The target is a DUF4286 domain-containing protein from Xanthomonadales, and the binder is a nanobody. All structures and binding effects described here come from computation alone, not from measurement.

The target sequence is: MEAIYEVSLEIDLALRDEYRPWLEEHVRQMLALPGFLGAEIHELSEPPPPPGRWRYCVPYRLRDRAALDAYLSEHAARMRADGVARFGDRFSASRRILQLVARY

The starting nanobody is: QVKLQESGGGLVQPGGSLRLSCASSVPISSIIFMGWYRQAPGKQRELVAGITSRGNPEYADSVKGRFTISRDDAKNTVFLQMNSLTTEDTAVYYCNAFLRRGGRLYDYWGQGTQVTVSS

The two are predicted to dock like this:
């Protein structure tokens, strides 16, 4: 059963033009890792982001929960550090794990 | 708010040792990953050593055999024993924790502690 690794990102609005190309390349690097099937980059439109902030949501699709767990144990530490090295404390991220239970 | 406090950095001669500590304001039994990254001037931040909730440590190739990561759940602290230090180990060392809070997964970073290896 497919799993979703949903990454919610909040950044300084002033960074949006610099952050977006970096995020697109970061997503491509994630998709090269084992078990990743695809991803989407969404801008949050409602509720609107707080003043001076900008929000993205990136749901990554994984083959199954085991593939996601392998990512978390083998790659996530390095991949999470890339954004911090580039943007410091001017962005934040939070993440959810979703498991497919039905498709219609 | 989760806070991470690093300590134990400093100046040491080549071949010497340091022990870094990172104390967490929340139980480390709830972590997915906790560990150490370092950043030398002009370089990207790199993973040095980490440990998951399952307890098996992971090390960068450049530090294997010299560094040992450990945890003390009662003190909510992760330690990095650094032996046989070389000038290539000079960097700011950052503690990182990846953990669940309020149904979501978050990264937390310490402010960093300087390690300088020089003769």
């Amino acid at each position: 059963m497919e799993a979703i690794y949903e990454v919610s990102l909040e950044i300084d609005l002033a960074l949006r033009d610099e952050y977006r190309p970096w995020l697109e390349e970061h997503v491509r690097q994630m998709l090269a890792l084992p078990g990743f099937l695809g991803a989407e980059i969404h801008e949050l439109s409602e509720p609107p982001p707080p003043p001076g902030r900008w929000r993205y949501c990136v749901p990554y699709r994984l083959r199954d929960r085991a593939a996601l767990d392998a990512y978390l144990s083998e790659h996530a530490a390095r991949m999470r550090a890339d954004g911090v090295a580039r943007f410091g404390d001017r962005f934040s991220a939070s993440r959810r794990i979703l498991q497919l239970v039905a498709r219609y | 708010q989760v806070k991470l406090q690093e300590s134990g950095g400093g100046l040491v001669q080549p071949g010497g040792s340091l022990r870094l500590s990172c104390a967490s304001s929340v139980p480390i039994s709830s972590i997915i990953f906790m560990g150490w990254y370092r950043q030398a001037p002009g370089k990207q931040r790199e993973l040095v050593a980490g440990i998951t909730s399952r307890g098996n440590p992971e090390y960068a190739d450049s530090v294997k055999g010299r560094f040992t990561i450990s945890r003390d759940d009662a003190k909510n602290t992760v330690f990095l024993q650094m032996n046989s230090l070389t000038t290539e180990d000079t960097a700011v060392y950052y503690c990182n924790a990846f953990l669940r809070r309020g149904g979501r997964l978050y990264d937390y970073w310490g402010q960093g502690t300087q390690v300088t290896v020089s003769s």

The site spans a helical face, including target Leu72, Ser73, Ala77, Arg80, Ala81 and Val84, and neighbouring strands carrying Glu6, Ser8 and Ala93 to Ile97. Numbering is sequential along each chain rather than by an antibody scheme. Each trial mutates the incumbent, the best nanobody so far, and is compared with it.

In the first trial, p.Phe98Val with p.Leu105Ile, both in CDR3, is predicted to weaken binding greatly. In the incumbent, Phe98 rests against target Leu72, Arg80 and Arg95, while Leu105 forms a backbone hydrogen bond with target Arg95 and touches Ile97. Both replacements branch close to the backbone, which may disturb the loop, but the variant cannot be placed reliably.

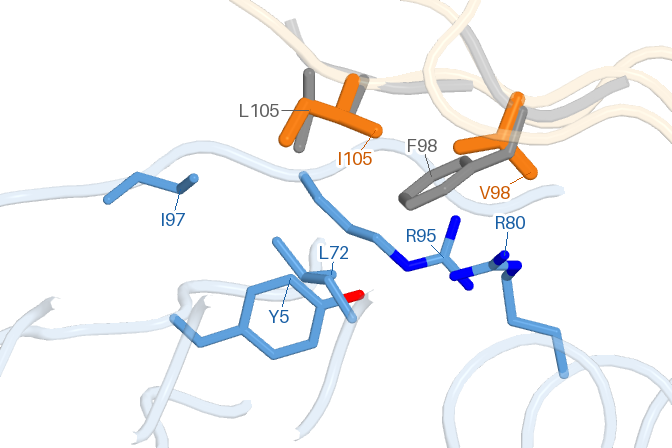
The p.Phe98Val and p.Leu105Ile sites, with old side chains in gray, new ones in orange, and target residues including Leu72, Arg80, Arg95 and Ile97 in blue. Dashes in these pictures mark polar contacts in a single prediction; only those that persist from model to model count as bonds in the text.

Scoring of p.Asn96Thr with p.Gly103Gln places the predicted binding below the incumbent's. Within CDR3, Asn96 hydrogen bonds to target Arg80, and Gly103 only grazes target Arg96. The shorter threonine might not reach Arg80, although the variant's position is too uncertain to confirm this.

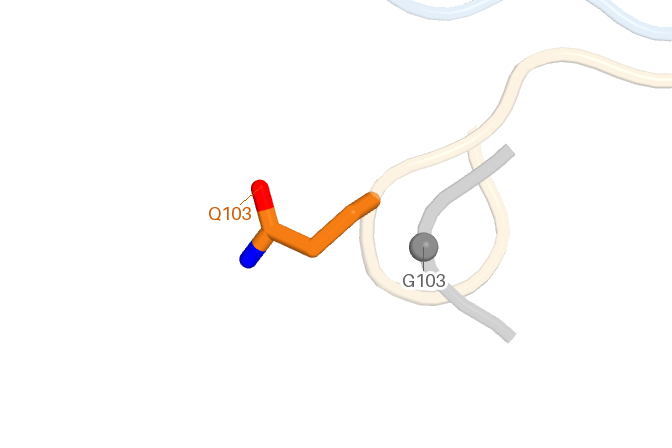
The p.Gly103Gln site, with no target residue near enough to be drawn.

For the p.Gly103Ser and p.Asp107Arg variant, the predicted affinity declines sharply. The incumbent's Asp107, in CDR3, forms salt bridges with target Arg80 and Arg95. No dependable binding geometry emerges, but reversing the charge beside these arginines plausibly turns attraction into repulsion. The serine's share is unknown.

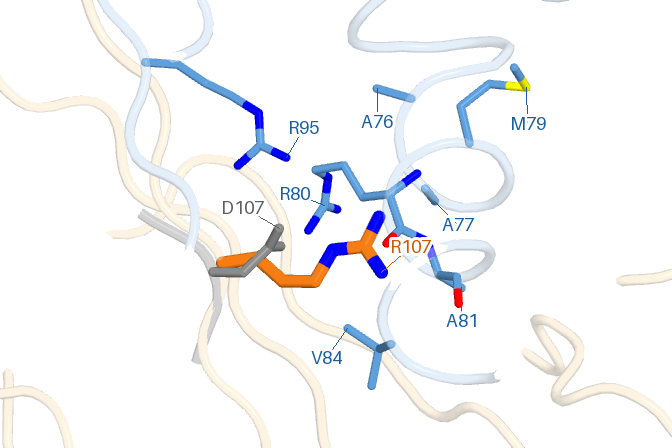
The p.Asp107Arg variant laid onto the earlier design's pose, near target Arg80, Val84 and Arg95.

Combining p.Phe98Asp with p.Gly103Asn greatly improves predicted binding. Where the phenylalanine offered a nonpolar ring, Asp98 forms salt bridges with target Arg80 and Arg95. Asn103, like the glycine, merely brushes target Arg96. Elsewhere, the binder's Phe33 meets target Arg80, Tyr37 exchanges its contacts with target Ala77 for one with Val84, and Gln44 hydrogen bonds to the backbone of target Ala85, while Asn96 loses its bond to target Arg80. Charge complementarity is the likeliest explanation, though neither mutation is tested alone. Both pass into the new incumbent.

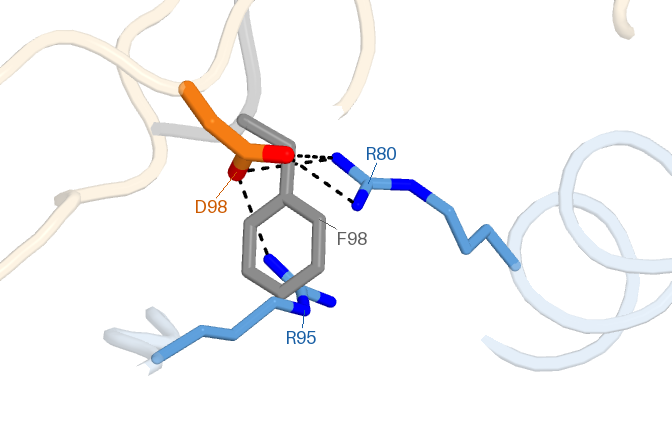
The p.Phe98Asp site with target Arg80 and Arg95, the old binder laid onto the new pose.

The pairing of p.Thr52Asp with p.Asp98Phe falls below the incumbent in predicted binding. The restored ring again lies against target Leu72, Arg80 and Arg95, at the expense of the salt bridges. In CDR2, Thr52 skims target Leu72 and Ser73, and Asp52 skims only Ser73. The binder shifts, its Arg104 losing bonds to target Glu6 and Ser8 and its Arg100 approaching the like charge of target Arg65. The result is consistent with a preference for an acid at position 98.

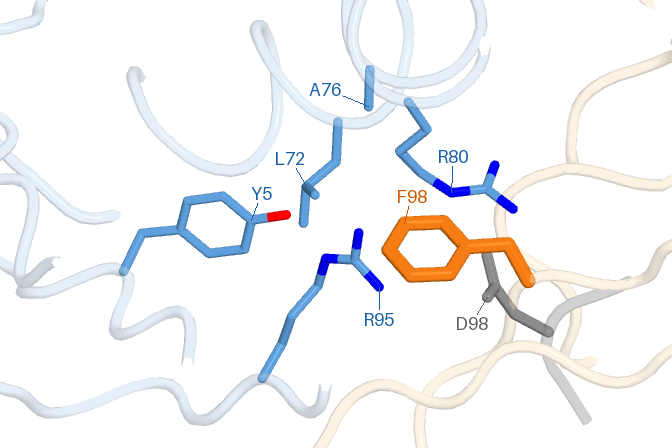
The p.Asp98Phe site with target Leu72, Arg80 and Arg95, the old binder laid onto the new pose.

With p.Ile32Phe and p.Thr52Val, the predicted affinity improves. In CDR1, Phe32 keeps the isoleucine's contacts with target Leu72 and Arg95 and also reaches Ile97. Val52 sits against target Ser73, which the threonine only grazed. Fuller nonpolar packing may account for the gain, despite the loss of a hydrogen bond from the binder's Arg104 to target Ser8. Both mutations are carried forward.

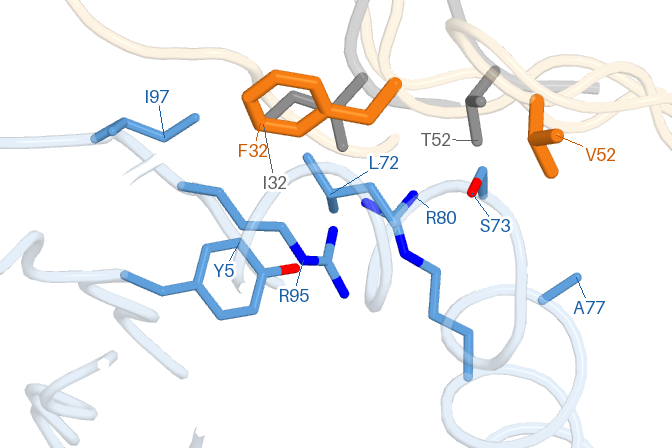
The p.Ile32Phe and p.Thr52Val sites with target Leu72, Ser73, Arg95 and Ile97.

Introducing p.Phe33Tyr with p.Arg104Lys is expected to weaken binding. In CDR1, Tyr33 retains the contact with target Ala77 and adds Arg80. In CDR3, Arg104 forms a salt bridge with target Glu6, hydrogen bonds to Ser94, and lies along Ser94, Arg95 and Arg96. Lys104 still touches Ser94 and Arg96 and bonds to Ser8, but loses the other interactions. Positive charge alone appears insufficient here, perhaps because lysine lacks arginine's broad, flat end.

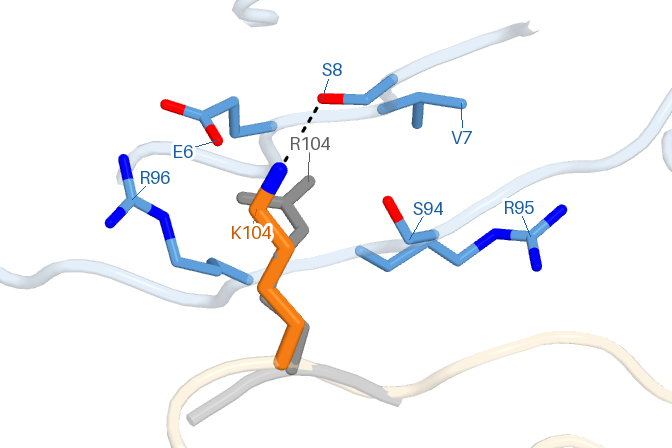
The p.Arg104Lys site with target Glu6, Ser8, Ser94, Arg95 and Arg96.

Scoring of p.Phe32Trp with p.Glu58Asp puts the variant's predicted binding beneath the incumbent's. Trp32 keeps target Leu72 but loses Arg95 and Ile97, suggesting that the larger ring fits less well. In CDR2, Glu58 lightly touches target Ser73, Glu74 and Ala77, whereas Asp58 settles against Ala77 alone.

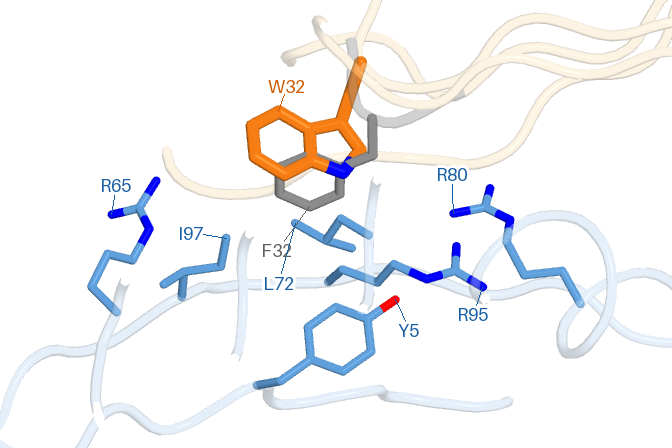
The p.Phe32Trp site with target Leu72, Arg95 and Ile97.

For p.Phe32Tyr with p.Val52Glu, the computed affinity drops steeply. Tyr32 retains only target Ile97, giving up Leu72 and Arg95. Glu52 leaves target Ser73 to lie against Leu72 and Ala77, hydrogen bonding to the Ala77 backbone. Placing a hydroxyl and a charge near this largely nonpolar surface may cost more than the new bond returns.

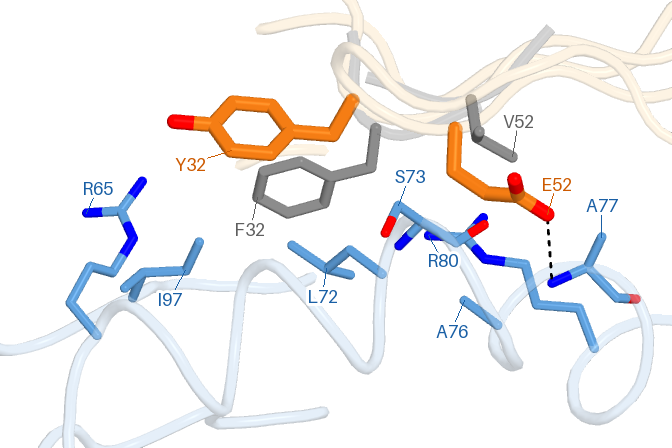
The p.Phe32Tyr and p.Val52Glu sites with target Leu72, Ser73, Ala77 and Ile97.

Together, p.Gly55Arg and p.Asp98Tyr greatly weaken predicted binding. In the incumbent, Gly55 of CDR2 just reaches target Ser73, and Asp98 pairs with target Arg80. The variant has no trustworthy placement, but tyrosine cannot supply that salt bridge, and the arginine adds positive charge against an already arginine-rich site.

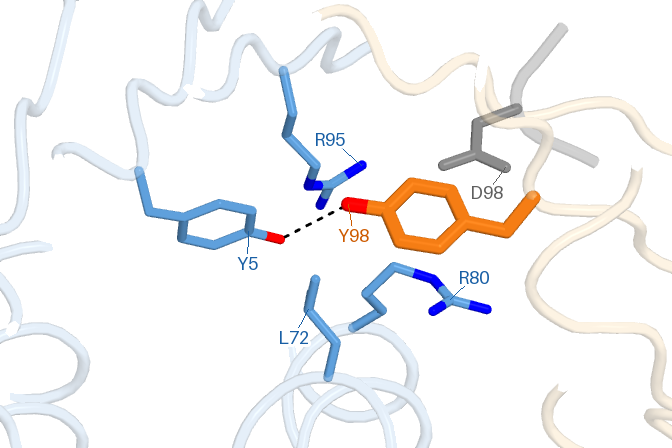
The p.Asp98Tyr site with target Tyr5, Leu72, Arg80 and Arg95.

The combination of p.Phe33Ser and p.Tyr106Phe is predicted to bind far less well than the incumbent. Ser33 loses the ring's contact with target Ala77, while Phe106, in CDR3, rests on target Ser94 as the tyrosine did. The binder shifts: Tyr37 moves from target Ala81 and Val84 to Ala77, and Gln44 releases target Ala85. New bonds from Arg104 to target Ser8 and Asp107 to target Arg80 evidently do not compensate. The lost bulk at position 33 seems the likelier cause.

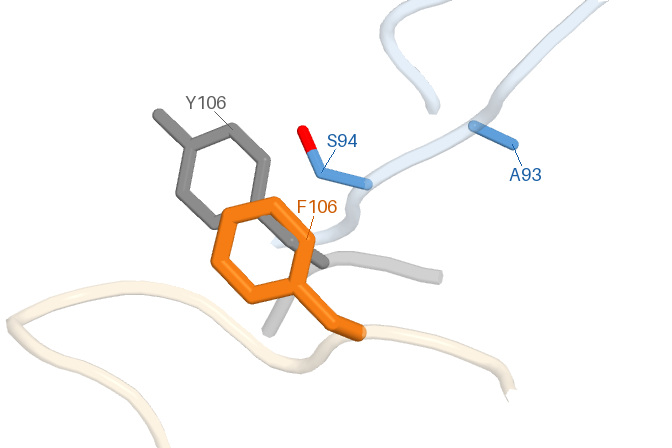
The p.Tyr106Phe site with target Ala93 and Ser94.

For the p.Arg104Lys and p.Tyr106Gly variant, the expected affinity falls markedly. Both original side chains lie against target Ser94, with Arg104 also bridging to Glu6. Glycine removes a ring and may loosen CDR3, compounding any cost of the lysine, although the new contacts cannot be established with confidence.

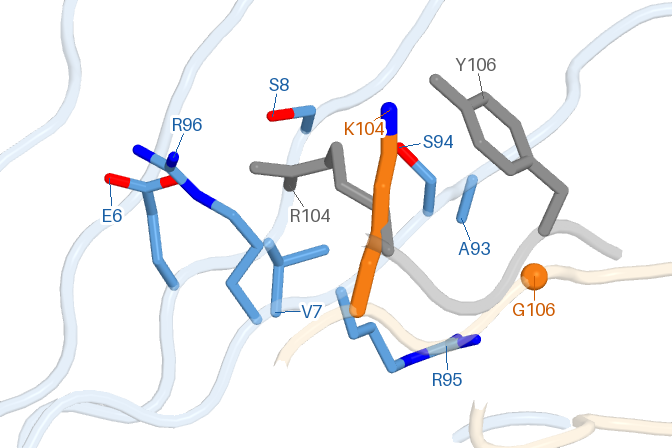
The p.Arg104Lys and p.Tyr106Gly sites with target Glu6, Ser94, Arg95 and Arg96.

Applying p.Asn103Gly with p.Leu105Ile weakens predicted binding. Gly103 gives up the asparagine's faint contact with target Arg96, and Ile105 preserves the backbone hydrogen bond to target Arg95. Between them, Arg104 loses its packing against target Ser94 and its bond to that residue's backbone. The mutations may therefore act indirectly, through the shape of the loop.

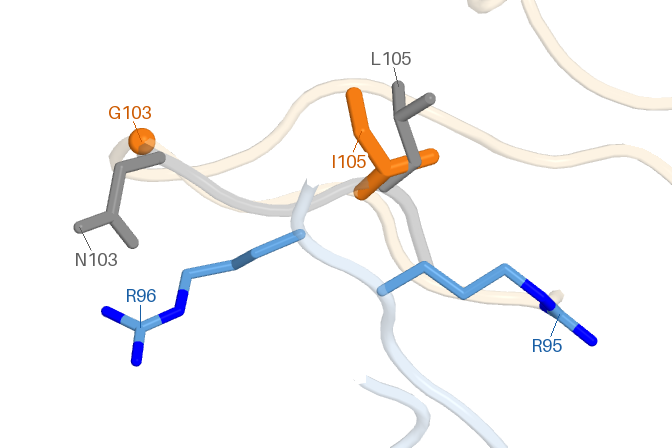
The p.Asn103Gly and p.Leu105Ile sites with target Arg95 and Arg96.

Scoring of p.Asp98Ile with p.Arg104Trp places predicted binding far below the incumbent's. The mutations remove the charges that pair with target Arg80 and Glu6, respectively. No credible pose results, and this trial alone cannot apportion the loss.

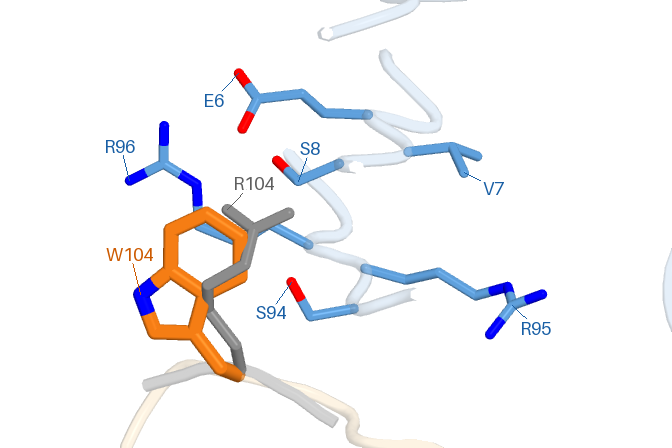
The p.Arg104Trp site with target Glu6, Ser8, Ser94, Arg95 and Arg96.

For p.Gly55Asp with p.Arg104Trp, the predicted affinity holds roughly steady. Asp55 makes no lasting contact, where the glycine grazed target Ser73. Trp104 lies across target Glu6, Ser8, Ser94, Arg95 and Arg96. Broad packing, and relief of the like-charge approach to Arg96, may offset the lost salt bridge and hydrogen bonds. This also points to p.Asp98Ile as the main liability in the preceding trial. The incumbent is retained.

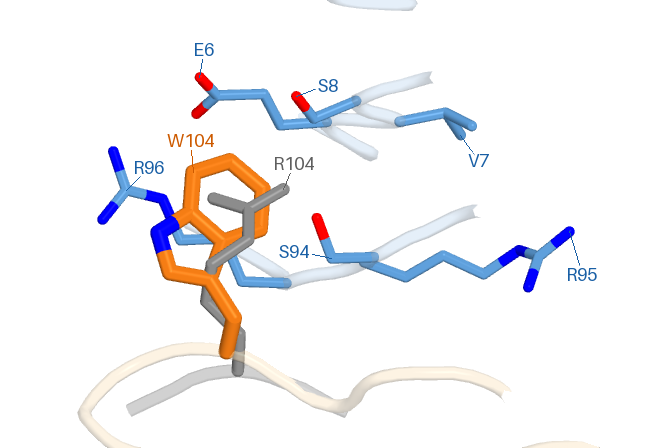
The p.Arg104Trp substitution beside target Glu6, Ser8 and Ser94 to Arg96.

Pairing p.Asp98Pro with p.Leu105Gln is predicted to weaken binding. Pro98 forfeits the salt bridge to target Arg80 and holds no steady contact, while Gln105 maintains the backbone bond to target Arg95. The binder's Asn96 and Asp107 now engage target Arg80, and Arg104 bonds to target Ser8, but these gains apparently do not replace the aspartate.

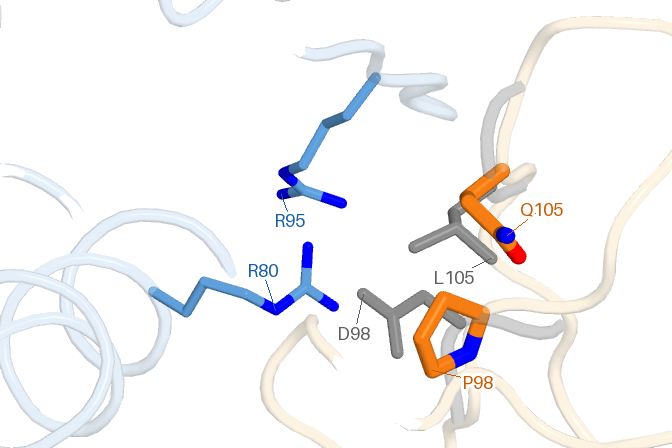
The p.Asp98Pro and p.Leu105Gln sites with target Arg80 and Arg95.

The best design overall is the one reached in the sixth trial, carrying p.Ile32Phe, p.Thr52Val, p.Phe98Asp and p.Gly103Asn. Its predicted binding far exceeds that of the starting nanobody, and its interface is modelled with confidence.

Its sequence is: QVKLQESGGGLVQPGGSLRLSCASSVPISSIFFMGWYRQAPGKQRELVAGIVSRGNPEYADSVKGRFTISRDDAKNTVFLQMNSLTTEDTAVYYCNADLRRGNRLYDYWGQGTQVTVSS

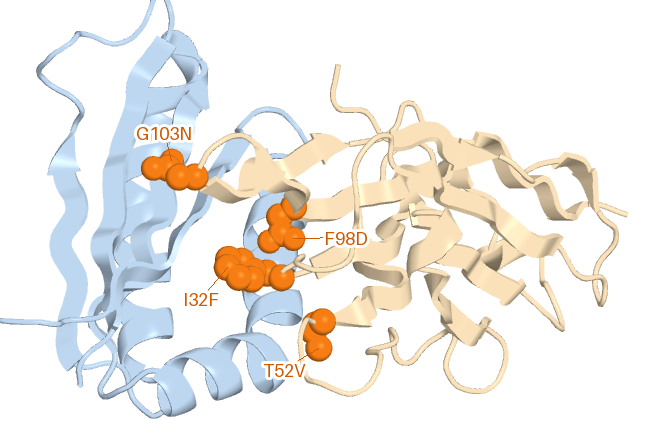
The whole final complex, with the target in pale blue, the binder in pale orange, and side chains that differ from the start as orange spheres.

The predictions favor a binder that answers target Arg80 and Arg95 with acidic side chains, here Asp98 and Asp107. CDR3 also runs along the target strand, with backbone hydrogen bonds from Leu105 to target Arg95 and from Asp107 to target Ala93, and with the ring of Tyr106 over target Ser94. Binder position 104 appears to need a broad, flat side chain, either arginine or tryptophan.

Around these contacts, the predictions favor nonpolar packing: Phe32 against target Leu72, Arg95 and Ile97, Val52 against target Ser73, and Phe33 against target Ala77. The framework residues Tyr37, Gln44, Arg45, Leu47 and Trp109 cover the target helix from Ala77 to Ala85. Because mutations come in pairs, individual preferences remain inferences. With that caveat, the predictions argue against losing the acid at binder position 98, reversing the charge at 107, placing lysine at 104 or an acid at 52, enlarging the ring at 32, or stripping the rings from 33 and 106.